The target is a polymerase beta nucleotidyltransferase domain-containing protein from Acidobacteriota.

Target sequence: MKMATGFIDKDAVLAARNLLRSMGATQVFIFGSAAKGRLRPDSDVDMAATGLPSQVYFSAVSKASDLLGRPVDLVDLDEPTPLVGYLLASGELVRVE

Starting nanobody, numbered sequentially along the chain: QVQLVESGGGVVQTGDSLMLSCTVSGHTLSIFDMGWFRQTPRKQREFVAAIAASDGSTIYGNSVKGRFTVSRDNAKNMVYLRMNSLKPEDTAVYFCAVKPARGVTYPPGRPGIYWGQGTQVTVSS

Predicted structure:
């Protein structure tokens, strides 16, 4: 098995989701290696959100990283980029309940 | 390719003021929301300040409110962080960061934040 090992703490992910929602996010997701249970020890956690106000985006990244104890890549799903289009269409986004 | 270069770091005394600059190249600054972060060893990057492209509105981290001011000069493609009343706790590597503002279509290599390489600020007691 060639899988990277490492799990993100589900309670920490839920705390990050709650933080992002308290800052205005409407939907919060994980994707990439964290969502697949393949998170490497040195990898960022891939998260995505809708509805997050632009002015709090940078502080949201910082606060989510603190809660997860590792760097967070936060994709702004309201941004009109090809990657956002792909993520929304592909089913790779896993909603954080 | 968007590149960010910070400057203006150095060694200062408690209570001093310092201004950091960030030069943005490879694209005009006007389409970017801009932010400043700082990092000490063994900690995640801490949010310091941000300034929006759309209306120039600013937001600050709690630890720096009232002491730091972020500003931008789109004509010079520069962002600034004025740091007053510096404390030893402000010692860190400071990074500038950009993200394309919403409603602006631009094909970046990756979504999310583009980072500078950082400049060291050391505040002696």
């Amino acid at each position: 098995m060639k899988m990277a090992t490492g799990f993100i703490d589900k309670d920490a992910v839920l705390a990050a989701r709650n933080l992002l929602r308290s800052m205005g996010a409407t939907q919060v997701f994980i994707f990439g290696s964290a969502a697949k249970g393949r998170l490497r020890p040195d990898s960022d956690v891939d998260m995505a959100a809708t509805g997050l106000p632009s002015q709090v985006y940078f502080s949201a990244v910082s606060k989510a990283s603190d809660l997860l104890g590792r760097p967070v890549d936060l994709v702004d799903l309201d941004e009109p980029t090809p990657l956002v289009g792909y993520l929304l269409a592909s089913g790779e986004l896993v909603r954080v309940e | 390719q968007v590149q960010l270069v910070e400057s203006g770091g150095g060694v200062v005394q408690t209570g001093d003021s310092l201004m950091l600059s960030c030069t943005v190249s490879g694209h005009t600054l006007s389409i970017f929301d801009m932010g400043w972060f700082r990092q000490t060893p063994r900690k995640q990057r801490e949010f310091v300040a941000a300034i929006a492209a759309s209306d120039g509105s600013t937001i600050y981290g709690n630890s720096v409110k009232g002491r730091f001011t972020v500003s931008r000069d789109n004509a010079k493609n520069m962002v600034y962080l004025r740091m007053n009343s510096l404390k030893p706790e402000d010692t860190a590597v400071y990074f500038c960061a950009v993200k394309p503002a919403r409603g602006v279509t631009y094909p970046p290599g990756r979504p999310g934040i583009y980072w500078g390489q950082g400049t060291q600020v050391t505040v002696s007691s």

Every structure and binding effect described here is computed, not measured.

What is the expected effect on binding of Arg102 to Lys, Arg110 to Leu and Pro111 to Glu, all in the binder's CDR3?

Prediction: Little or none. The starting design has no reliable pose for comparison. In the variant, Lys102 forms salt bridges with the target's Asp76 and Asp78, Glu111 rests on its Thr81, and Leu110 makes no lasting contact. These contacts bring no clear gain, so the starting design remains the current lead.

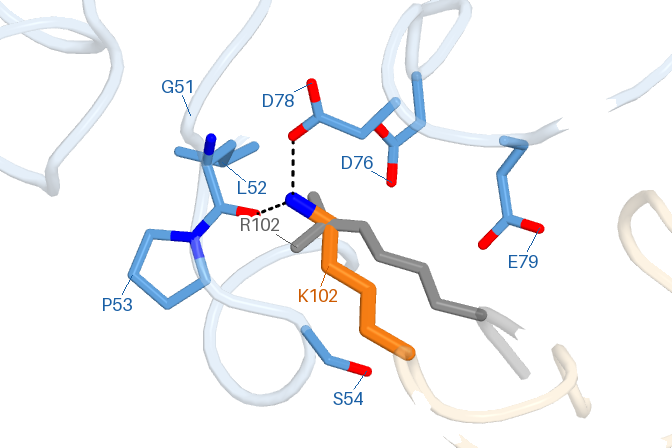
Arg102 to Lys near the target's Asp76 and Asp78, with the old side chain gray, the new one orange and target residues blue. In every panel, a dashed line is a polar contact in that particular model; the text counts only contacts that most of the models share.

Do Ala101 to Ser, Thr105 to Ile and Gly112 to Asn, also in CDR3, push affinity up or down?

Prediction: Sharply up, and this becomes the current lead. A defined pose emerges, with Asn112 hydrogen bonding to the target's Tyr57, Asp73 and Leu74 backbone and lying against Val75. An amide can both donate and accept hydrogen bonds, which glycine has no side chain to do. Ser101 and Ile105 make little or no contact, so Asn112 is the likeliest contributor, though this step does not isolate it.

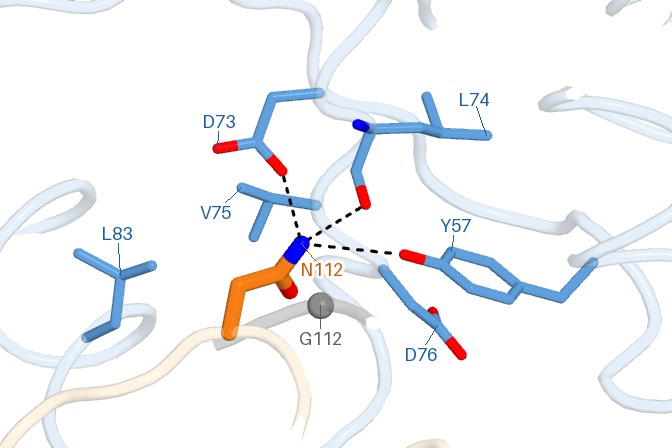
Gly112 to Asn among the target's Tyr57, Asp73, Leu74 and Val75.

With Arg102 to Lys and Ile113 to Thr in CDR3, does the binder hold on as well as before?

Prediction: No, far less well. Lys102 trades arginine's contacts with the target's Glu79 and Pro80 for salt bridges to Asp76 and Asp78. The smaller, more polar Thr113 only grazes the target's Tyr57 and Phe58, where isoleucine sat snugly. The pose shifts and Asn112 loses its hydrogen bonds to Tyr57 and Asp73, losses that seem to outweigh the new charge pairing.

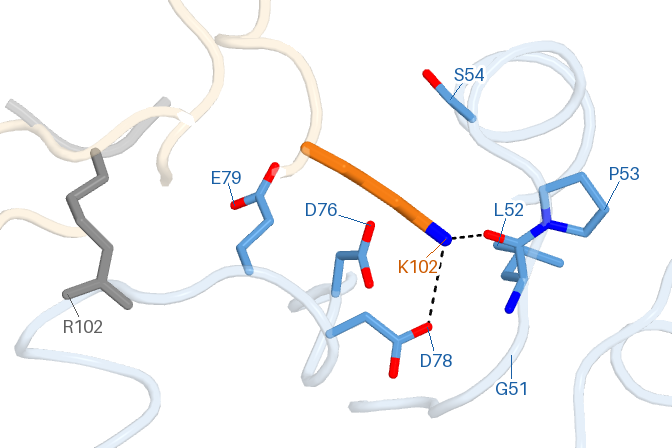
Arg102 to Lys beside the target's Asp76, Asp78 and Glu79.

Do Ser54 to Lys in CDR2, and Arg102 to Tyr and Val104 to Ser in CDR3, strengthen the binder's hold?

Prediction: No, binding gets much weaker. The binder's Lys54 and Tyr102 find no steady partner, and Ser104 just brushes the target's Leu83. As the pose moves, Lys99 no longer lies against the target's Asp76 and Asn112 loses its hydrogen bond to Asp73. Arginine's contacts go too, with little to replace them.

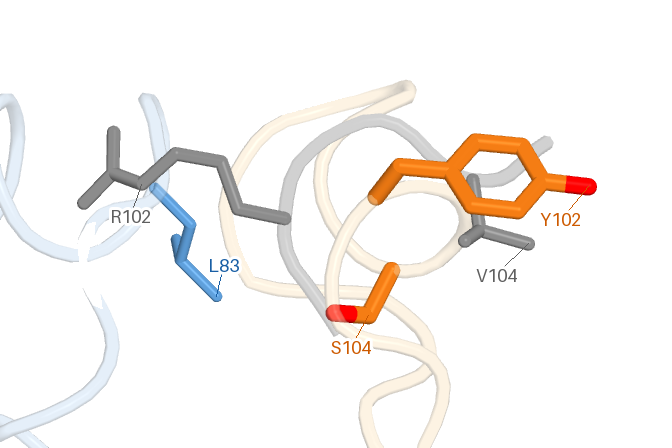
Arg102 to Tyr and Val104 to Ser, with the target's Leu83.

True or false: Asp33 to Tyr in CDR1 and Ser101 to Gln in CDR3 would boost affinity.

Prediction: False; affinity falls steeply, and no reliable pose remains. Asp33 only skims the target's Ser54, Gln55 and Phe58, and Ser101 its Glu79. Larger side chains might crowd these spots, but such light contacts do not explain the loss.

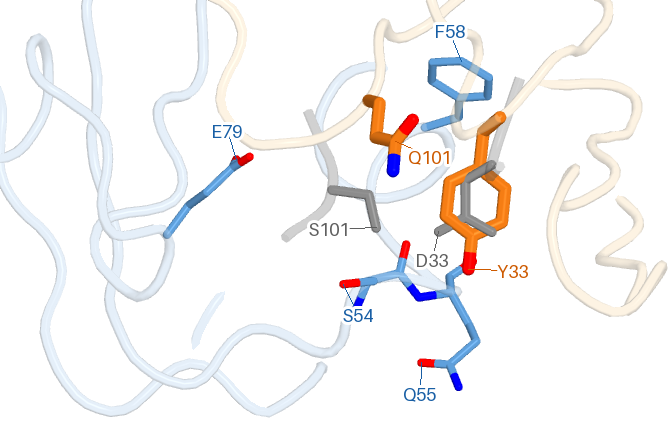
Asp33 to Tyr and Ser101 to Gln near the target's Ser54, Gln55, Phe58 and Glu79.

How should Lys99 to Asn and Arg110 to Gly, both in CDR3, affect binding?

Prediction: They diminish it greatly, leaving the pose unresolved. In the current lead, Lys99 runs along the target's Tyr57 and Phe58 and forms salt bridges with Asp76 and Glu79. Asparagine has neither that reach nor the charge. Glycine also removes the side chain that Arg110 rests on the target's Leu83 and Tyr86, so either substitution could be responsible.

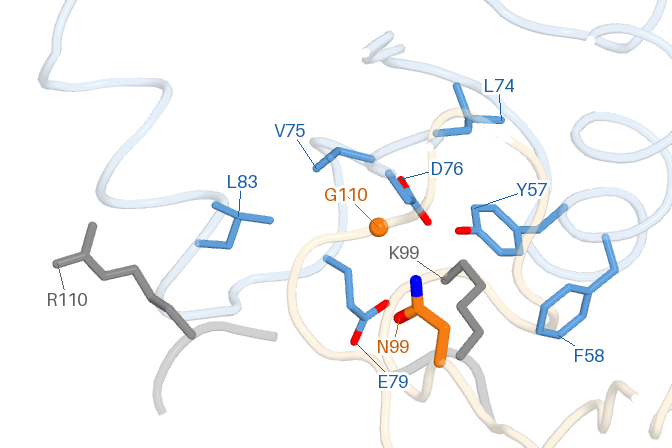
Lys99 to Asn and Arg110 to Gly, with the target's Tyr57, Phe58, Asp76, Glu79 and Leu83.

Which way does affinity move with Ala52 to Leu in CDR2, together with Arg102 to Tyr and Val104 to Ser?

Prediction: Up, giving a new current lead. Where alanine hardly reaches the target's Gln55, the longer Leu52 settles against both its Ser54 and Gln55. The pose shifts, bringing the binder's framework Gln44 onto the target's Ser65 and Gly69, although Asn112 loses its bond to Asp73. Tyr102 and Ser104 touch only lightly and fared badly alongside Lys54 earlier, which points to leucine as the helpful change.

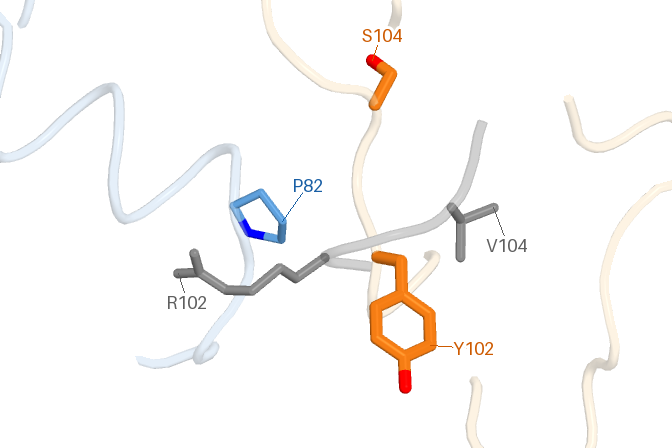
Arg102 to Tyr and Val104 to Ser near the target's Pro82.

Does the binder keep its grip with Ser54 to Lys in CDR2 and Ser104 back to Val in CDR3?

Prediction: Yes, and it grips better, so both substitutions join the current lead. Neither new side chain has a steady target contact, which suggests an indirect effect. Asn112 regains its hydrogen bond to the target's Asp73, while Lys99 gives up its salt bridge to Glu79. Lys54 was part of an earlier setback, so its surroundings appear to matter.

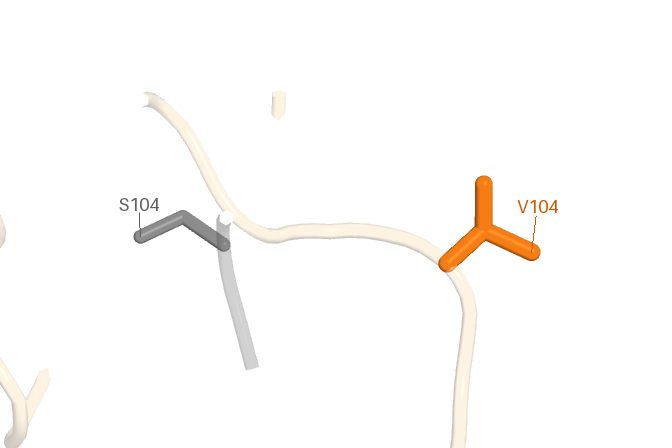
Ser104 to Val, with no target residue close enough to draw.

Is binding strengthened by Gly35 to Phe in CDR1, Ile59 to Pro in CDR2 and Ile113 to Ser in CDR3?

Prediction: No, it is far weaker, with no dependable pose. Serine cannot match Ile113's nonpolar contact with the target's Tyr57 and Val61. Proline may distort the backbone where Ile59 meets the target's Gln55, and a ring may not fit where Gly35 lies close to its Phe58.

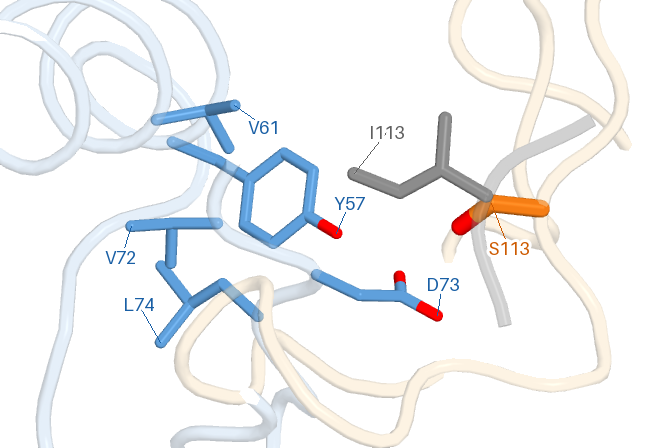
Ile113 to Ser beside the target's Tyr57, Val61 and Asp73.

True or false: Gly56 to Asp in CDR2 and Val104 to Ser in CDR3 would raise affinity.

Prediction: False; affinity stays about level, and the current lead stands. Asp56 stays clear of the target, while Ser104 meets its Thr81. Lys99 switches its salt bridge from the target's Asp76 to Glu79, the binder's Asp33 comes near that same negative charge, and the Asn112 bond to Asp73 goes. The changes seem roughly to cancel.

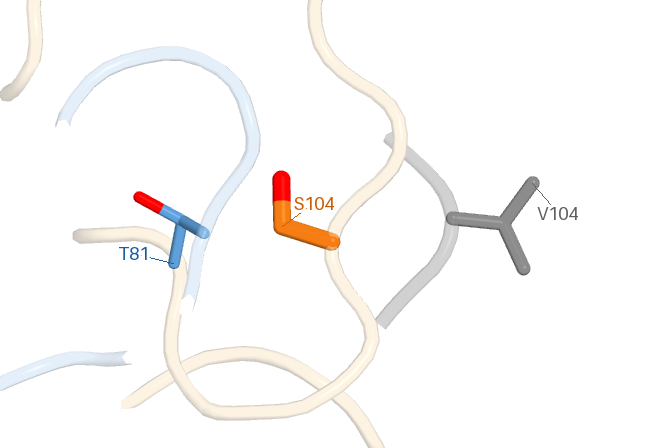
Val104 to Ser next to the target's Thr81.

What should we expect from Gly35 to Pro in CDR1, plus Tyr106 to Leu and Asn112 to Tyr in CDR3?

Prediction: Weaker binding. Pro35 gains contact with the target's Phe58, but Leu106 loses tyrosine's hold on Thr81 and Pro82. Tyr112 spreads over the target's Leu74, Val75, Asp76 and Leu83 and keeps the backbone bond to Asp73, yet lacks asparagine's side-chain hydrogen bonds. The added bulk apparently cannot make up for these losses.

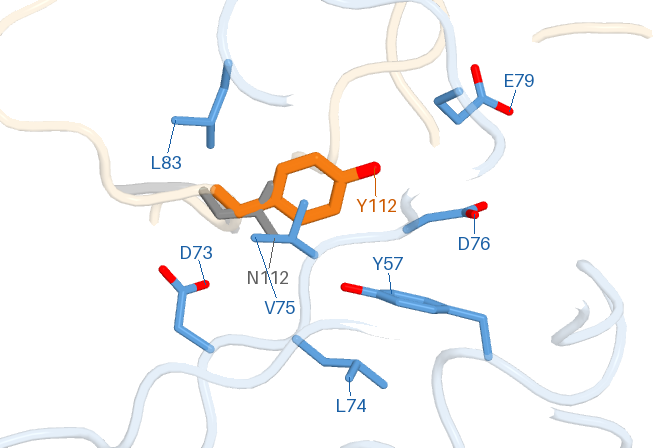
Asn112 to Tyr among the target's Tyr57, Asp73, Leu74, Val75, Asp76 and Leu83.

Do Ile59 to Ala in CDR2, and Ala97 to Arg and Tyr106 to Thr in CDR3, raise or lower affinity?

Prediction: They lower it substantially, and the pose becomes uncertain. Ala59 and Thr106 shorten side chains that rest on the target's Gln55 and on its Thr81 and Pro82, respectively. Arg97 puts a long, charged group where alanine just reaches the target's Phe58, plausibly a poor fit.

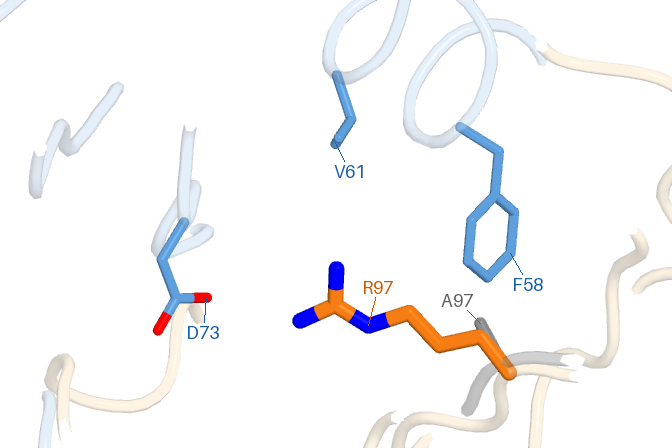
Ala97 to Arg near the target's Phe58, Val61 and Asp73.

Does the binder hold on as well with Thr28 to Ser in CDR1, along with Gly56 to Asp and Val104 to Ser?

Prediction: Yes, about as well, so the current lead is unchanged. Ser28 and Asp56 make no lasting target contact, and Ser104 grazes the target's Pro82. Lys99 again swaps Asp76 for Glu79, Asn112 again loses its bond to Asp73, and Arg110 gains a salt bridge to the target's Asp46. Since the other substitutions were neutral together, Ser28 seems to matter little.

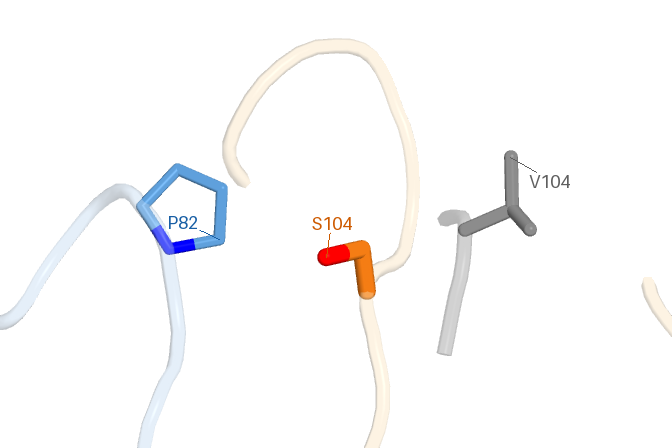
Val104 to Ser beside the target's Pro82.

Do Met34 to Ile in CDR1, Ile59 to Ser in CDR2 and Ser101 to Tyr in CDR3 tighten binding?

Prediction: No, binding stays roughly where it was, and they are not kept. Ile34 skims the target's Phe58 as methionine does, and the binder's smaller Ser59 draws back from Gln55. Tyr101 now leans on the target's Glu79 and Lys99 pairs with it, perhaps offsetting lost framework contacts with the target's Ser62. Position 101 can evidently take a large side chain here.

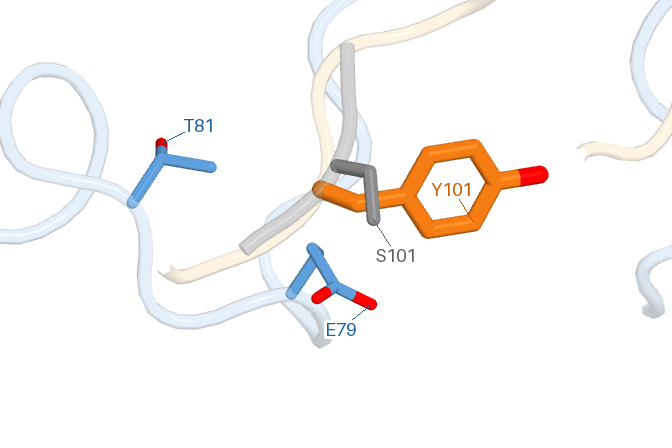
Ser101 to Tyr, with the target's Glu79 and Thr81.

True or false: Met34 to Ser in CDR1, Leu52 to Thr in CDR2 and Ile113 to His in CDR3 would improve affinity.

Prediction: False; it drops sharply, and no convincing pose is found. All the replacements are more polar. Threonine may fall short of Leu52's reach to the target's Ser54 and Gln55, and histidine probably suits its Tyr57 and Val61 less than isoleucine does. Met34 hardly contacts the target but may support the nanobody's fold.

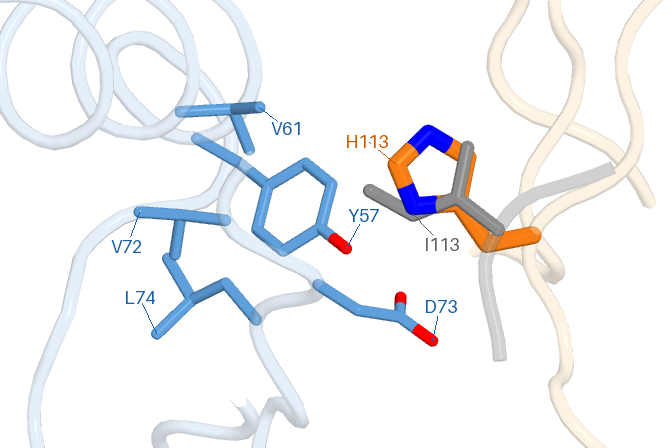
Ile113 to His next to the target's Tyr57, Val61 and Asp73.

What effect are Asp33 to Tyr and Gly35 to Asn in CDR1, with Ile113 to Leu in CDR3, expected to have?

Prediction: Much weaker binding, without a settled pose. Asp33 lies against the target's Phe58 and Gly35 is close by, so enlarging both may crowd that ring. Leu113 stays hydrophobic but branches differently against the target's Tyr57 and Val61. Their separate effects cannot be untangled.

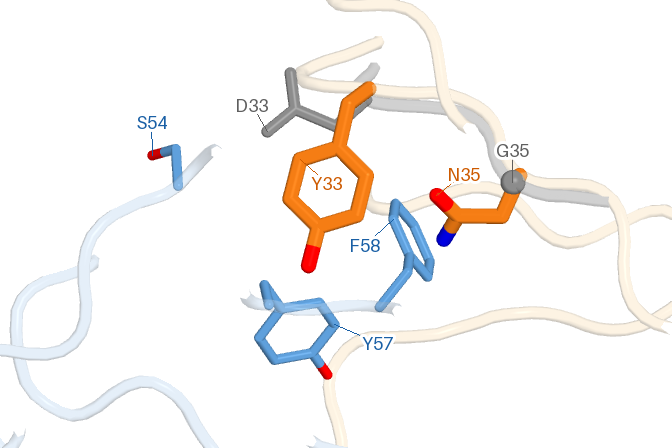
Asp33 to Tyr and Gly35 to Asn around the target's Ser54, Tyr57 and Phe58.

Does affinity go up or down with Ser57 to Asn in CDR2, and Pro111 to Ala and Asn112 to Asp in CDR3?

Prediction: Far down, with no trustworthy pose. The binder's Ser57 and Pro111 have little or no target contact, though proline may shape the loop. Asp112 keeps asparagine's size but loses its side-chain hydrogen bond donor and sets a negative charge beside the target's Asp73, a likely source of repulsion.

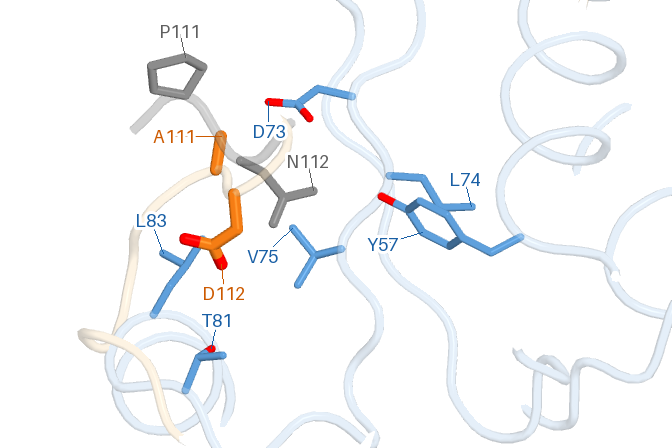
Asn112 to Asp and Pro111 to Ala, with the target's Tyr57, Asp73, Leu74 and Leu83.

Does the hold stay as firm with Gly35 to Tyr in CDR1, and Val98 to Leu and Asn112 to Lys in CDR3?

Prediction: No, it is far looser, and the pose is again unresolved. Lysine complements the charge of the target's Asp73 but probably cannot reproduce Asn112's compact hydrogen bonding. Tyr35 and Leu98 also add bulk where the old residues just reach the target's Phe58, so lysine need not be the cause.

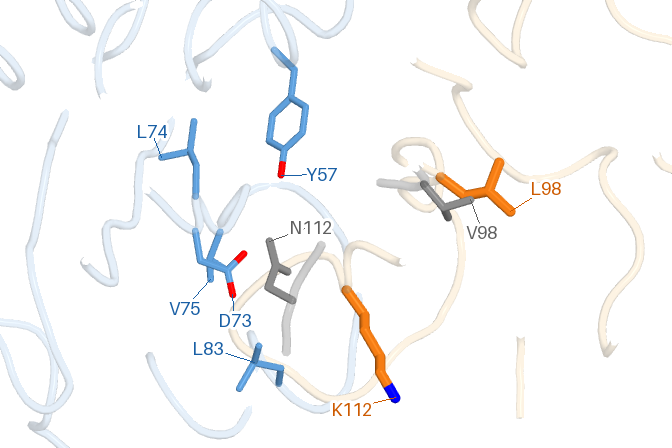
Asn112 to Lys and Val98 to Leu near the target's Tyr57, Asp73, Leu74 and Val75.

The best design overall comes from the eighth step and carries Leu52, Lys54, Ser101, Tyr102, Ile105 and Asn112. It has a confidently modelled interface and is predicted to bind far better than the start.

Final sequence: QVQLVESGGGVVQTGDSLMLSCTVSGHTLSIFDMGWFRQTPRKQREFVAAILAKDGSTIYGNSVKGRFTVSRDNAKNMVYLRMNSLKPEDTAVYFCAVKPSYGVIYPPGRPNIYWGQGTQVTVSS

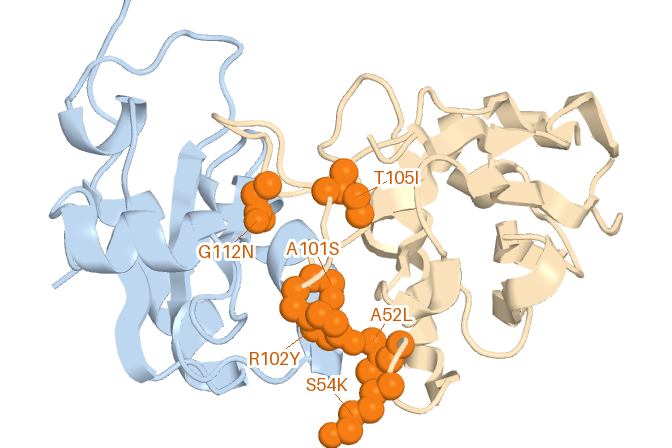
The final complex, with the target pale blue, the binder pale orange and side chains that differ from the start as orange spheres.

The predictions favor a binder that covers the target's helical patch of Tyr57, Phe58 and Val61 with nonpolar groups, supplied by Ile113 and the framework's Phe37 and Phe47. They favor a small neutral amide at binder position 112, hydrogen bonding to the target's Tyr57, Asp73 and Leu74, and a long positive side chain at 99 that passes the aromatic rings to reach Asp76 or Glu79. Around this core, the binder's Leu52 rests on the target's Ser54 and Gln55, Tyr102 and Tyr106 cover the loop and helix start from Pro80 to Pro82, and Gln44 reaches Ser65 and Gly69.

Because the substitutions come in groups, the warnings are inferences. The predictions disfavor replacing the binder's Asn112 or Ile113, shortening Lys99 or Tyr106, and adding bulk at positions 33, 35 and 97 near the target's Phe58. They give little reason to chase extra salt bridges at the expense of that core.